Scientist: The target is bacterial arsenate reductase: MSGQVTIYHNPRCGKSRDTLKLIEDKGISPAIVEYLKEPPSAAELTRILGLLGKRPAEILRKKEAAEAGIDPAGLDDDALIRAMVANPIVIERPIVVTDTKAALGRPPESVLAIL

The starting antibody Fv, with heavy (HC) and light (LC) chains each numbered sequentially, is: VH: QVQLPESGPRLVKPSETLSLTCSVSGESNSSRDSEWTWIRQHPGKGLEWIGNIDQKGITFYSPSLKTRLTISIDTSKNQFYLRLNSATAADTAVYYCARDSEQKIGGKSSYMVIDVWGQGTTVTVSS VL: DIVMTQSPLSLPVTPGEPASISCRSSQSDDDDDDGADLDWYLQKPGQSPQLLIYLASNRLSGVPDRFSGSGSGTYFTLKISRVEAEDVGVYYCMQTNIKYDTFGQGTKVEIK

Here is the predicted structure of the unmutated complex.
């Protein structure tokens, strides 16, 4: 039995809306975090990256990062994570998180494997 | 019903700051889901989106205006504001304030739309 | 920056006949080339704009069913099945992405 499912959601993003629909079509009512309004802490993003099995640069939106003056080549992972939570538009979305797993909904169907 | 009167100086000199206030009244002004938008329309031309702000003060700006643009909100006064620095004649327009609200699209999902518009105020930038 | 291109820019119609307006997104700055989220607005003469269609095909409550929207990706269409005199005005598409909104140039619908 899985615990709570959380989606880090942007309602202005079609893939984020499609992913939310897939979760609900499975009969799951996820917790929704609008991360642009309620950014994760550095500790929470670190935990999510661990569950994804990814380095922070792998979920960095490069165009938005450049616009924000964030150069990942000049930052270690901890510094990049701090820059990302301070500029949450640069975080790739949606991210679906359970107690033990996470998946990036790109494509949206990828999240079905962790539900 | 929501009303969104725009106010501020109707004549602005070049190089000065264009400043407008939108006063929000009606039953929806306490909604945590509402966002507030500025739009303008140049003489004889189409609509141009300027930017928006939510109840927490988070803003998004048009790329063409963002270096000169500040949008702010005072929730205790039910007002939100437009400041556009270094005004030029190209900023002459009718300025609208507007409300963005959620439309539910199934389950917990929603989509923001511009559903209420002010009547507009004409601002002229001229020496 | 995203550019929204409407066609035609001027559309004279006879009352009772259909009208069709297209809107195309450049996608130059869009979110991973997923296409645009698209809304349609009408500005009647002397009035502020009003929403008609959101998210390509959803009619706002109170909008007559002679209005319909379709399309996805970068190409979208608004259709009026039988134009009435009160449908005159300027129609705008508007794209939304995660950073900003962009209006098309407008299509002026008028009775010929």
């Amino acid at each position: 039995m899985s615990g709570q499912v959380t989606i880090y959601h942007n309602p202005r993003c079609g893939k984020s809306r499609d992913t939310l629909k897939l979760i609900e079509d499975k009969g799951i009512s996820p917790a929704i975090v609008e991360y642009l309004k309620e950014p994760p802490s550095a500790a929470e993003l670190t935990r999510i990256l661990g569950l994804l099995g990814k380095r922070p640069a792998e979920i960095l939106r490069k165009k938005e990062a450049a616009e924000a003056g964030i150069d990942p080549a000049g930052l270690d992972d901890d510094a990049l994570i701090r820059a990302m939570v301070a500029n949450p538009i640069v975080i790739e979305r949606p991210i679906v998180v359970t107690d033990t797993k996470a998946a990036l909904g790109r494509p949206p169907e990828s999240v079905l494997a962790i539900l | 019903q929501v009303q969104l009167p725009e106010s501020g100086p109707r004549l602005v000199k070049p190089s000065e700051t264009l400043s407008l206030t939108c006063s929000v009244s009606g039953e929806s002004n306490s909604s945590r889901d509402s966002e507030w938008t500025w739009i303008r329309q140049h003489p004889g031309k189409g609509l141009e989106w300027i930017g928006n702000i939510d109840q927490k003060g988070i803003t998004f700006y048009s790329p063409s205006l963002k270096t000169r643009l500040t949008i702010s909100i005072d929730t205790s006064k039910n007002q939100f504001y437009l400041r556009l620095n270094s005004a030029t004649a190209a900023d002459t327009a009718v300025y609208y304030c507007a409300r963005d609200s959620e439309q539910k699209i199934g389950g917990k999902s929603s989509y923001m739309v511009i559903d209420v518009w002010g009547q507009g105020t004409t601002v002229t930038v001229s020496s | 920056d995203i550019v929204m291109t409407q066609s035609p820019l001027s559309l004279p119609v006879t009352p009772g006949e259909p009208a069709s307006i297209s809107c195309r997104s450049s996608q130059s700055d869009d979110d991973d080339d997923d296409g645009a989220d698209l809304d349609w607005y009408l500005q009647k003469p002397g009035q502020s704009p009003q929403l008609l269609i959101y998210l390509a095909s959803n009619r706002l409550s109170g909008v007559p069913d002679r209005f319909s929207g379709s399309g996805s990706g970068t190409y979208f269409t608004l259709k009026i099945s039988r134009v009435e005199a009160e449908d005159v005005g300027v129609y705008y598409c508007m794209q939304t992405n995660i950073k900003y909104d962009t209006f098309g140039q407008g299509t002026k619908v008028e009775i010929k």

Colleague: The structures here are modeled, so every binding effect is a prediction rather than a measurement.

Scientist: Does HC K104->P + HC K108->P + HC S109->T weaken or strengthen binding?

Colleague: It greatly weakens predicted binding. HC K108 originally hydrogen-bonds to target E24, S29 and P30 and rests against I32, while the other edited residues make little contact. Proline removes the lysine side chain and restricts the backbone, which may disrupt that hold. The mutant cannot be placed reliably, however, so the cause is uncertain.

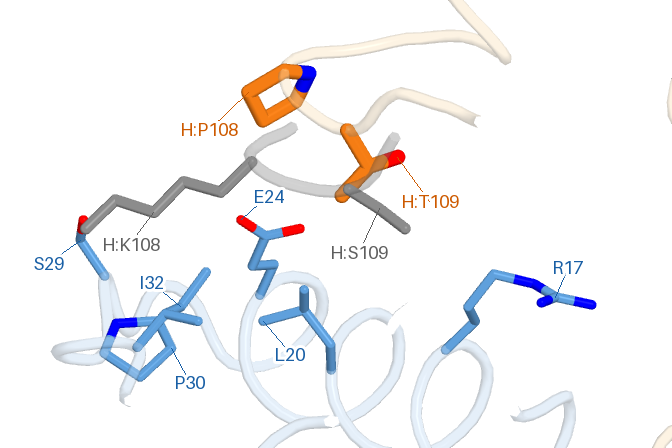
HC K108->P + HC S109->T overlaid on the earlier pose near target R17, E24, S29 and I32, with old side chains gray, new ones orange and target residues blue. Each close-up shows one of several predicted models, with close polar atoms joined by dashes; a bond that most other predictions lack is treated as absent in the text.

Scientist: I'm thinking about HC K108->P + LC D31->E + LC D32->N. Worth it?

Colleague: Probably not; binding is predicted to fall steeply. In the working design, still the starting sequence, LC D31 forms salt bridges with target R61 and R93, and LC D32 with R61 and R106. Losing a charge there could hurt, as could the proline, but no dependable pose emerges to explain the drop.

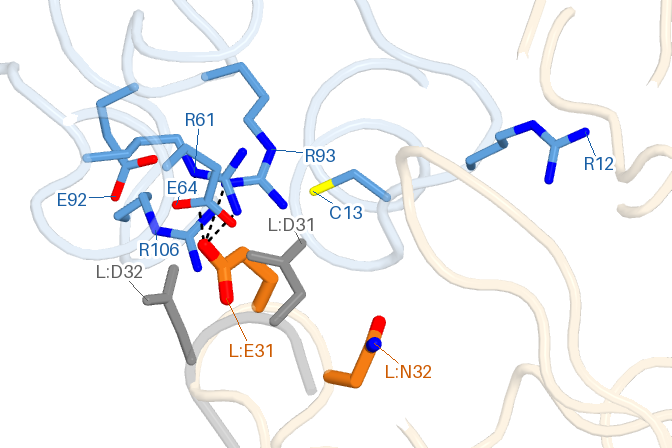
LC D31->E + LC D32->N with target R61, R93 and R106.

Scientist: How is binding affected by HC G107->T + LC T96->I?

Colleague: Negatively, in the prediction. LC I96 gains packing against target R12, but the pose shifts, and hydrogen bonds from HC K56 to target K37 and HC K108 to target E24 disappear. The glycine, which only grazes E24, may allow a loop shape that threonine resists.

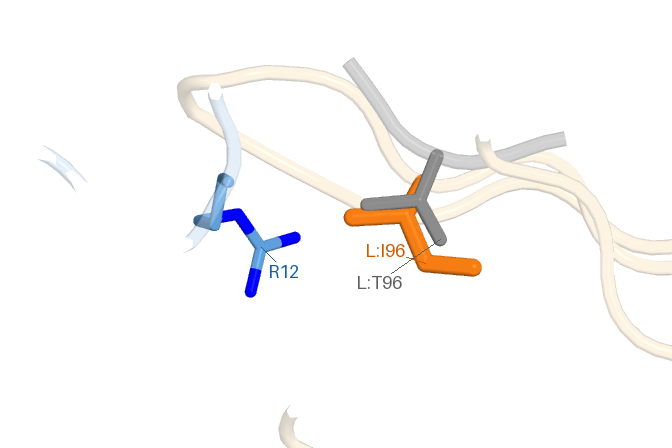
LC T96->I beside target R12.

Scientist: Is the LC D31->W + LC N97->S mutant predicted to be the better binder?

Colleague: No, it is predicted to be worse. Tryptophan gives up the salt bridges to target R61 and R93 and finds no lasting contact, while LC 97 loses its backbone hydrogen bond to target R12. A bulky, neutral ring seems a poor substitute for an acid here.

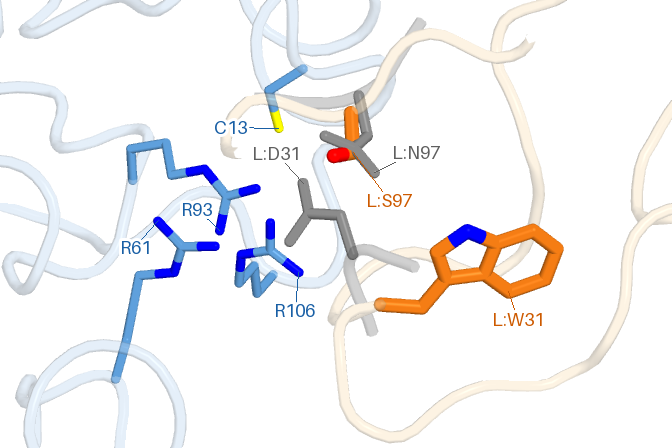
LC D31->W + LC N97->S with target C13, R61, R93 and R106.

Scientist: I'm deciding whether to order HC Y111->V + LC D37->S + LC Y100->I. Does it bind better or worse than the working design?

Colleague: Worse; predicted binding drops. HC V111 packs more closely against target R17 than the tyrosine does, but LC 37 loses its salt bridge to that arginine, and LC 100 its faint contact with target R12. The added packing apparently fails to cover the losses.

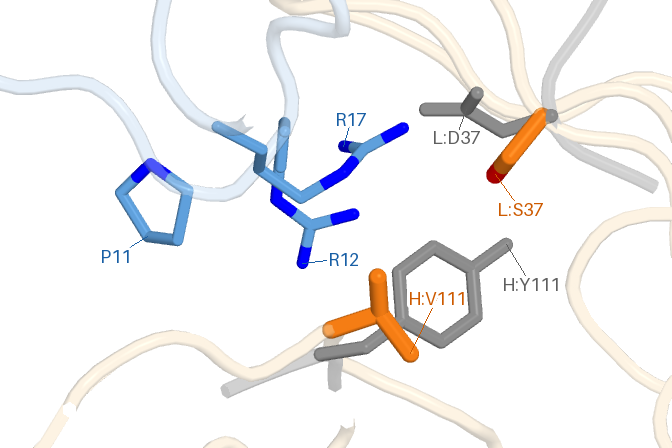
HC Y111->V + LC D37->S near target P11, R12 and R17.

Scientist: Does LC D32->R + LC Y100->L weaken or strengthen binding?

Colleague: It weakens modeled binding severely. Neither new side chain keeps a stable contact. LC Y100 only brushes target R12 to begin with, so the likelier cause is LC R32, which puts a positive charge where an acid pairs with target R61 and R106.

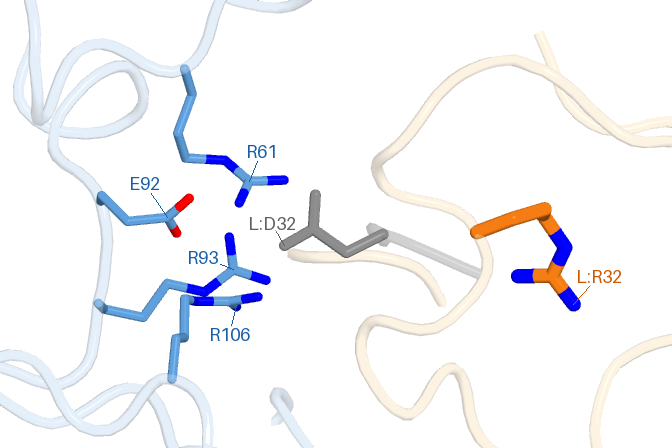
LC D32->R with target R61, E92, R93 and R106.

Scientist: Would HC E35->G + LC D32->L + LC I98->L be worthwhile?

Colleague: Probably not; a large loss is predicted. HC 35 loses its salt bridge to target K37, and LC 32 its arginine partners. LC I98 nestles against target R12, C13, I89 and R93, whereas leucine keeps only I89 and R93. Any of these losses could contribute.

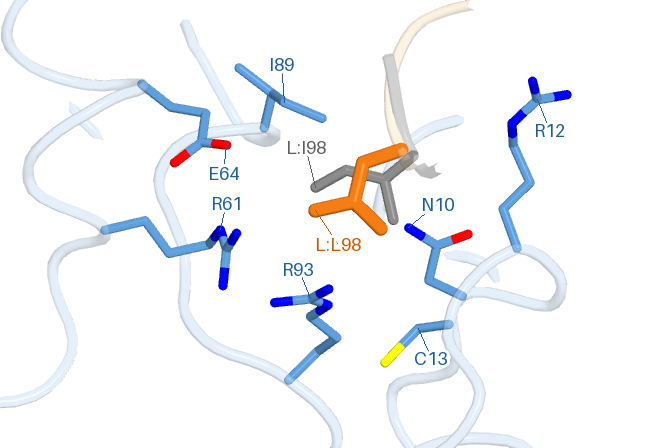
LC I98->L among target R12, C13, I89 and R93.

Scientist: How does HC S109->V + HC S110->V affect binding?

Colleague: Positively, by prediction, and this becomes the working design. HC S109 only skims target R17 and L20, but valine packs against R17, L20 and K21. Its nonpolar surface probably suits the leucine and the hydrocarbon stems of the basic residues on this helix. HC 110 stays in light contact with target P11 and R17, though neither edit is tested alone. Elsewhere, target R12 switches its salt bridge from LC D101 to HC D100.

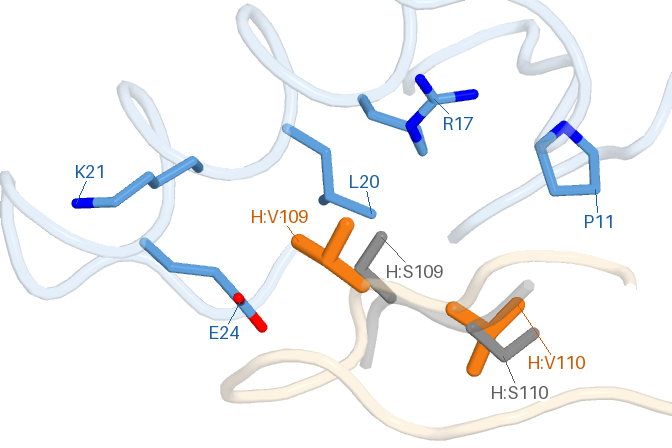
HC S109->V + HC S110->V with target P11, R17, L20 and K21.

Scientist: Is HC K56->V + LC I98->V predicted to improve on that?

Colleague: No, predicted binding is much worse. HC 56 loses its packing on target K37 and its hydrogen bond to that residue's backbone. The shorter LC V98 retains target R12 and C13 but no longer reaches N10 or I89, suggesting that side-chain length matters.

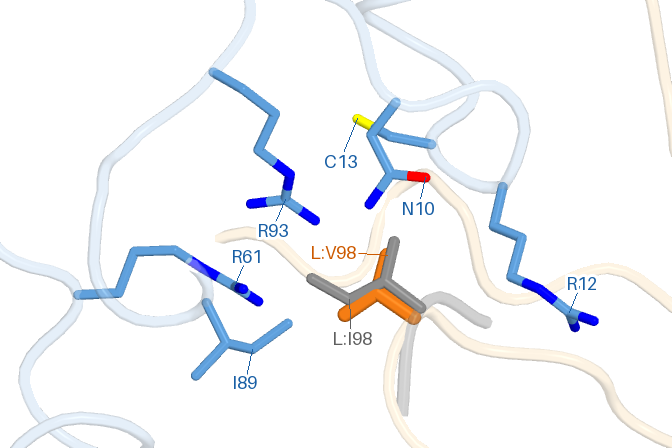
LC I98->V among target N10, R12, C13 and I89.

Scientist: If I order HC K56->V + HC V109->E, should I expect better or worse binding than the working design?

Colleague: Worse; computed binding drops. The HC 56 contacts with target K37 vanish again. HC E109 still lies against target R17 and L20, but loses K21 and brings its negative charge near E24, which probably repels it.

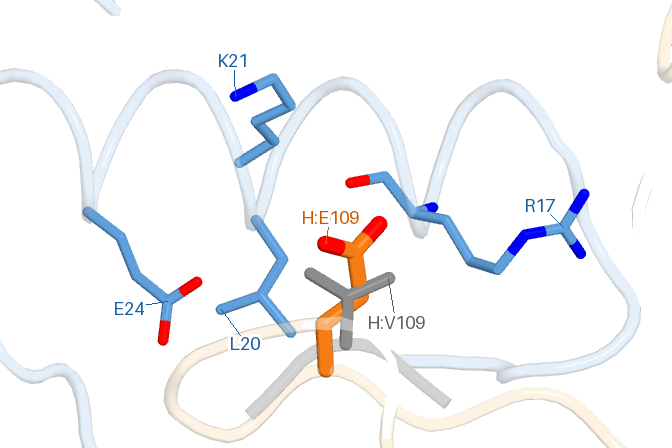
HC V109->E beside target R17, L20, K21 and E24.

Scientist: Does LC D32->K + LC D34->Q + LC N97->S weaken or strengthen binding?

Colleague: It is predicted to weaken it sharply. In the working design, LC D32 pairs with target R61, R93 and R106, LC D34 pairs with K15, and LC N97 only grazes R12. Reversing one charge and removing another plausibly spoils the match to this basic surface, although the mutant's pose is too uncertain to read.

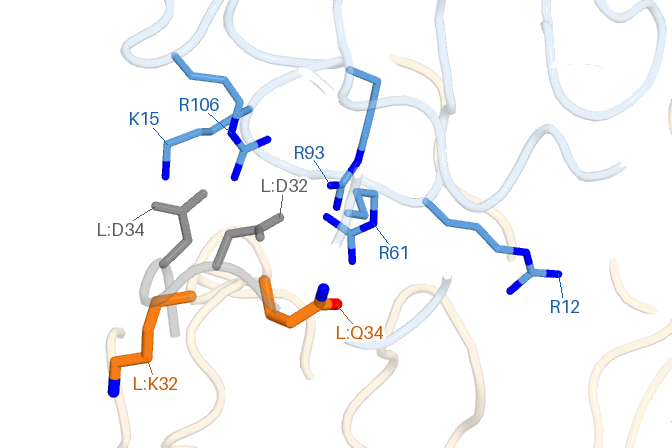
LC D32->K + LC D34->Q overlaid on the earlier pose near target K15, R61, R93 and R106.

Scientist: What about HC K108->S + LC D32->N + LC I98->L? Worth trying?

Colleague: Probably not; binding is expected to fall a long way. HC S108 hydrogen-bonds to target E24 but loses S29, P30 and I32. LC N32, close to aspartate in shape but neutral, holds none of the target arginines. LC L98 trades target N10 and I89 for R93. The individual costs cannot be separated.

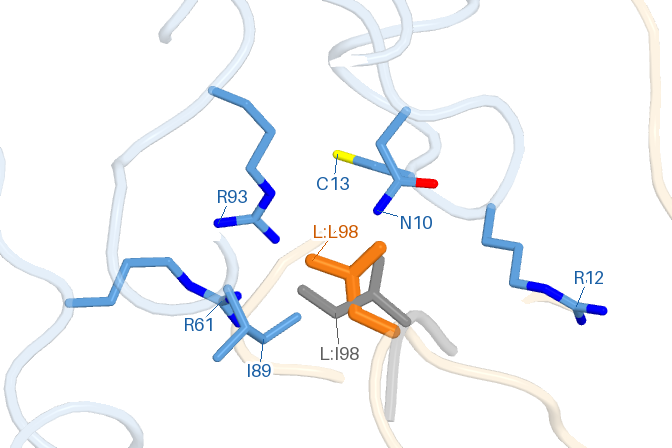
LC I98->L with target N10, R12, C13, I89 and R93.

Scientist: How is binding affected by HC R32->P + HC M112->L + LC D101->S?

Colleague: Positively; a gain is predicted, and these edits join the working design. HC L112 keeps methionine's packing on target R12 and adds P11, perhaps because its branched end fits better. HC 32 exchanges a salt bridge to target E38 for a glancing contact with K37, and LC 101 gives up a marginal contact with target R12. The leucine offers the most visible explanation, but the other edits may contribute.

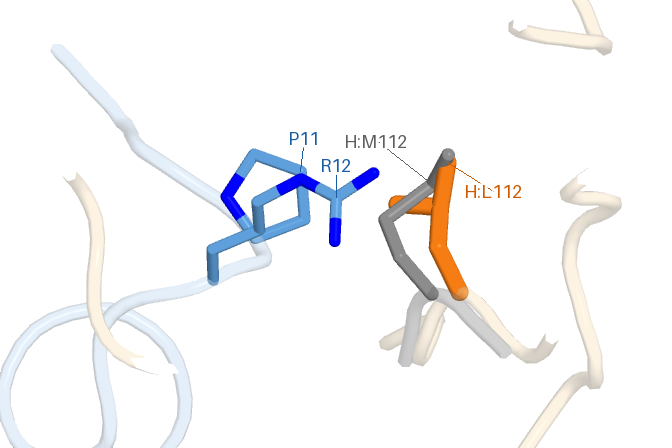
HC M112->L beside target P11 and R12.

Scientist: Is HC Q55->N + LC K99->E predicted to be the better binder?

Colleague: No, it is predicted to be worse. LC K99 forms salt bridges with target E64 and E67, whereas glutamate faces them with a like charge, so repulsion is likely. HC 55 hardly engages target K37 either way, though HC E35 loses its salt bridge to that lysine.

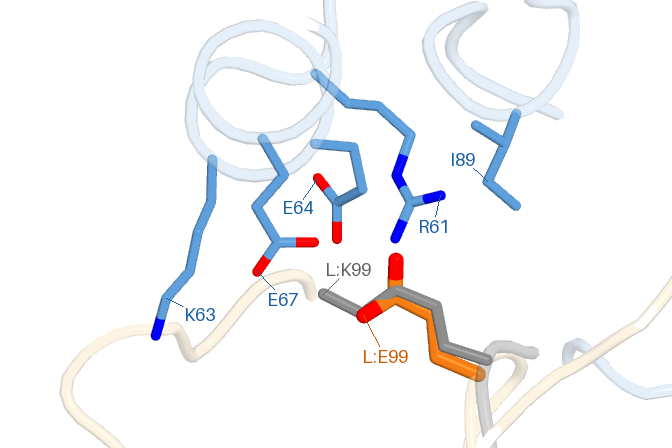
LC K99->E near target K63, E64 and E67.

Scientist: I'm considering ordering HC I58->K + LC D37->N + LC I98->R. Better or worse than the working design?

Colleague: Far worse, according to the prediction. The edits remove the acid paired with target R17 and put positive charges where HC I58 meets target K37 and LC I98 meets R12 and its neighbors. Repulsion and lost packing are plausible, but there is no trustworthy pose to confirm them.

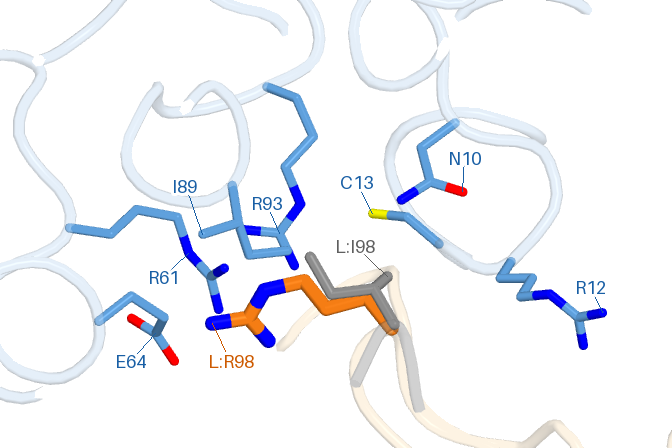
LC I98->R overlaid on the earlier pose among target N10, R12, C13 and I89.

Scientist: Which design comes out best overall?

Colleague: The one carrying HC R32->P + HC S109->V + HC S110->V + HC M112->L + LC D101->S. It is predicted to bind far better than the start, with a confidently modeled interface: VH: QVQLPESGPRLVKPSETLSLTCSVSGESNSSPDSEWTWIRQHPGKGLEWIGNIDQKGITFYSPSLKTRLTISIDTSKNQFYLRLNSATAADTAVYYCARDSEQKIGGKVVYLVIDVWGQGTTVTVSS VL: DIVMTQSPLSLPVTPGEPASISCRSSQSDDDDDDGADLDWYLQKPGQSPQLLIYLASNRLSGVPDRFSGSGSGTYFTLKISRVEAEDVGVYYCMQTNIKYSTFGQGTKVEIK

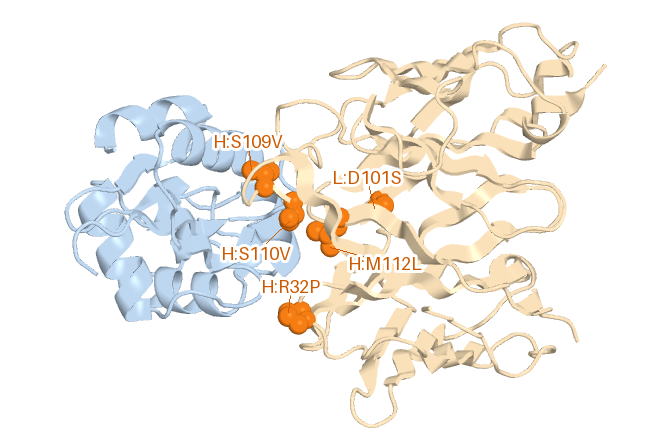
The final complex, with the target pale blue, the binder pale orange and side chains that differ from the start as orange spheres.

Scientist: So what does this target want from a binder?

Colleague: The predictions favor acids facing its basic residues: LC D32 at target R61 and R93, LC D33 and D34 at K15, LC D37 at R17, and HC E35 and D100 at R12. They favor lysine at LC 99 for target E64 and E67, at HC 56 for K37 and E38, and at HC 108 for E24, S29 and P30. Branched nonpolar side chains supply packing: HC V109 against the helix around target L20, HC L112 against P11 and R12, and LC I98 against N10, R12, C13 and I89.

They argue against removing the charge at LC 32, replacing isoleucine at LC 98 even with leucine or valine, putting proline at HC 108, or placing glutamate at LC 99 or HC 109. Every mutant combines edits, so each of these preferences is an inference.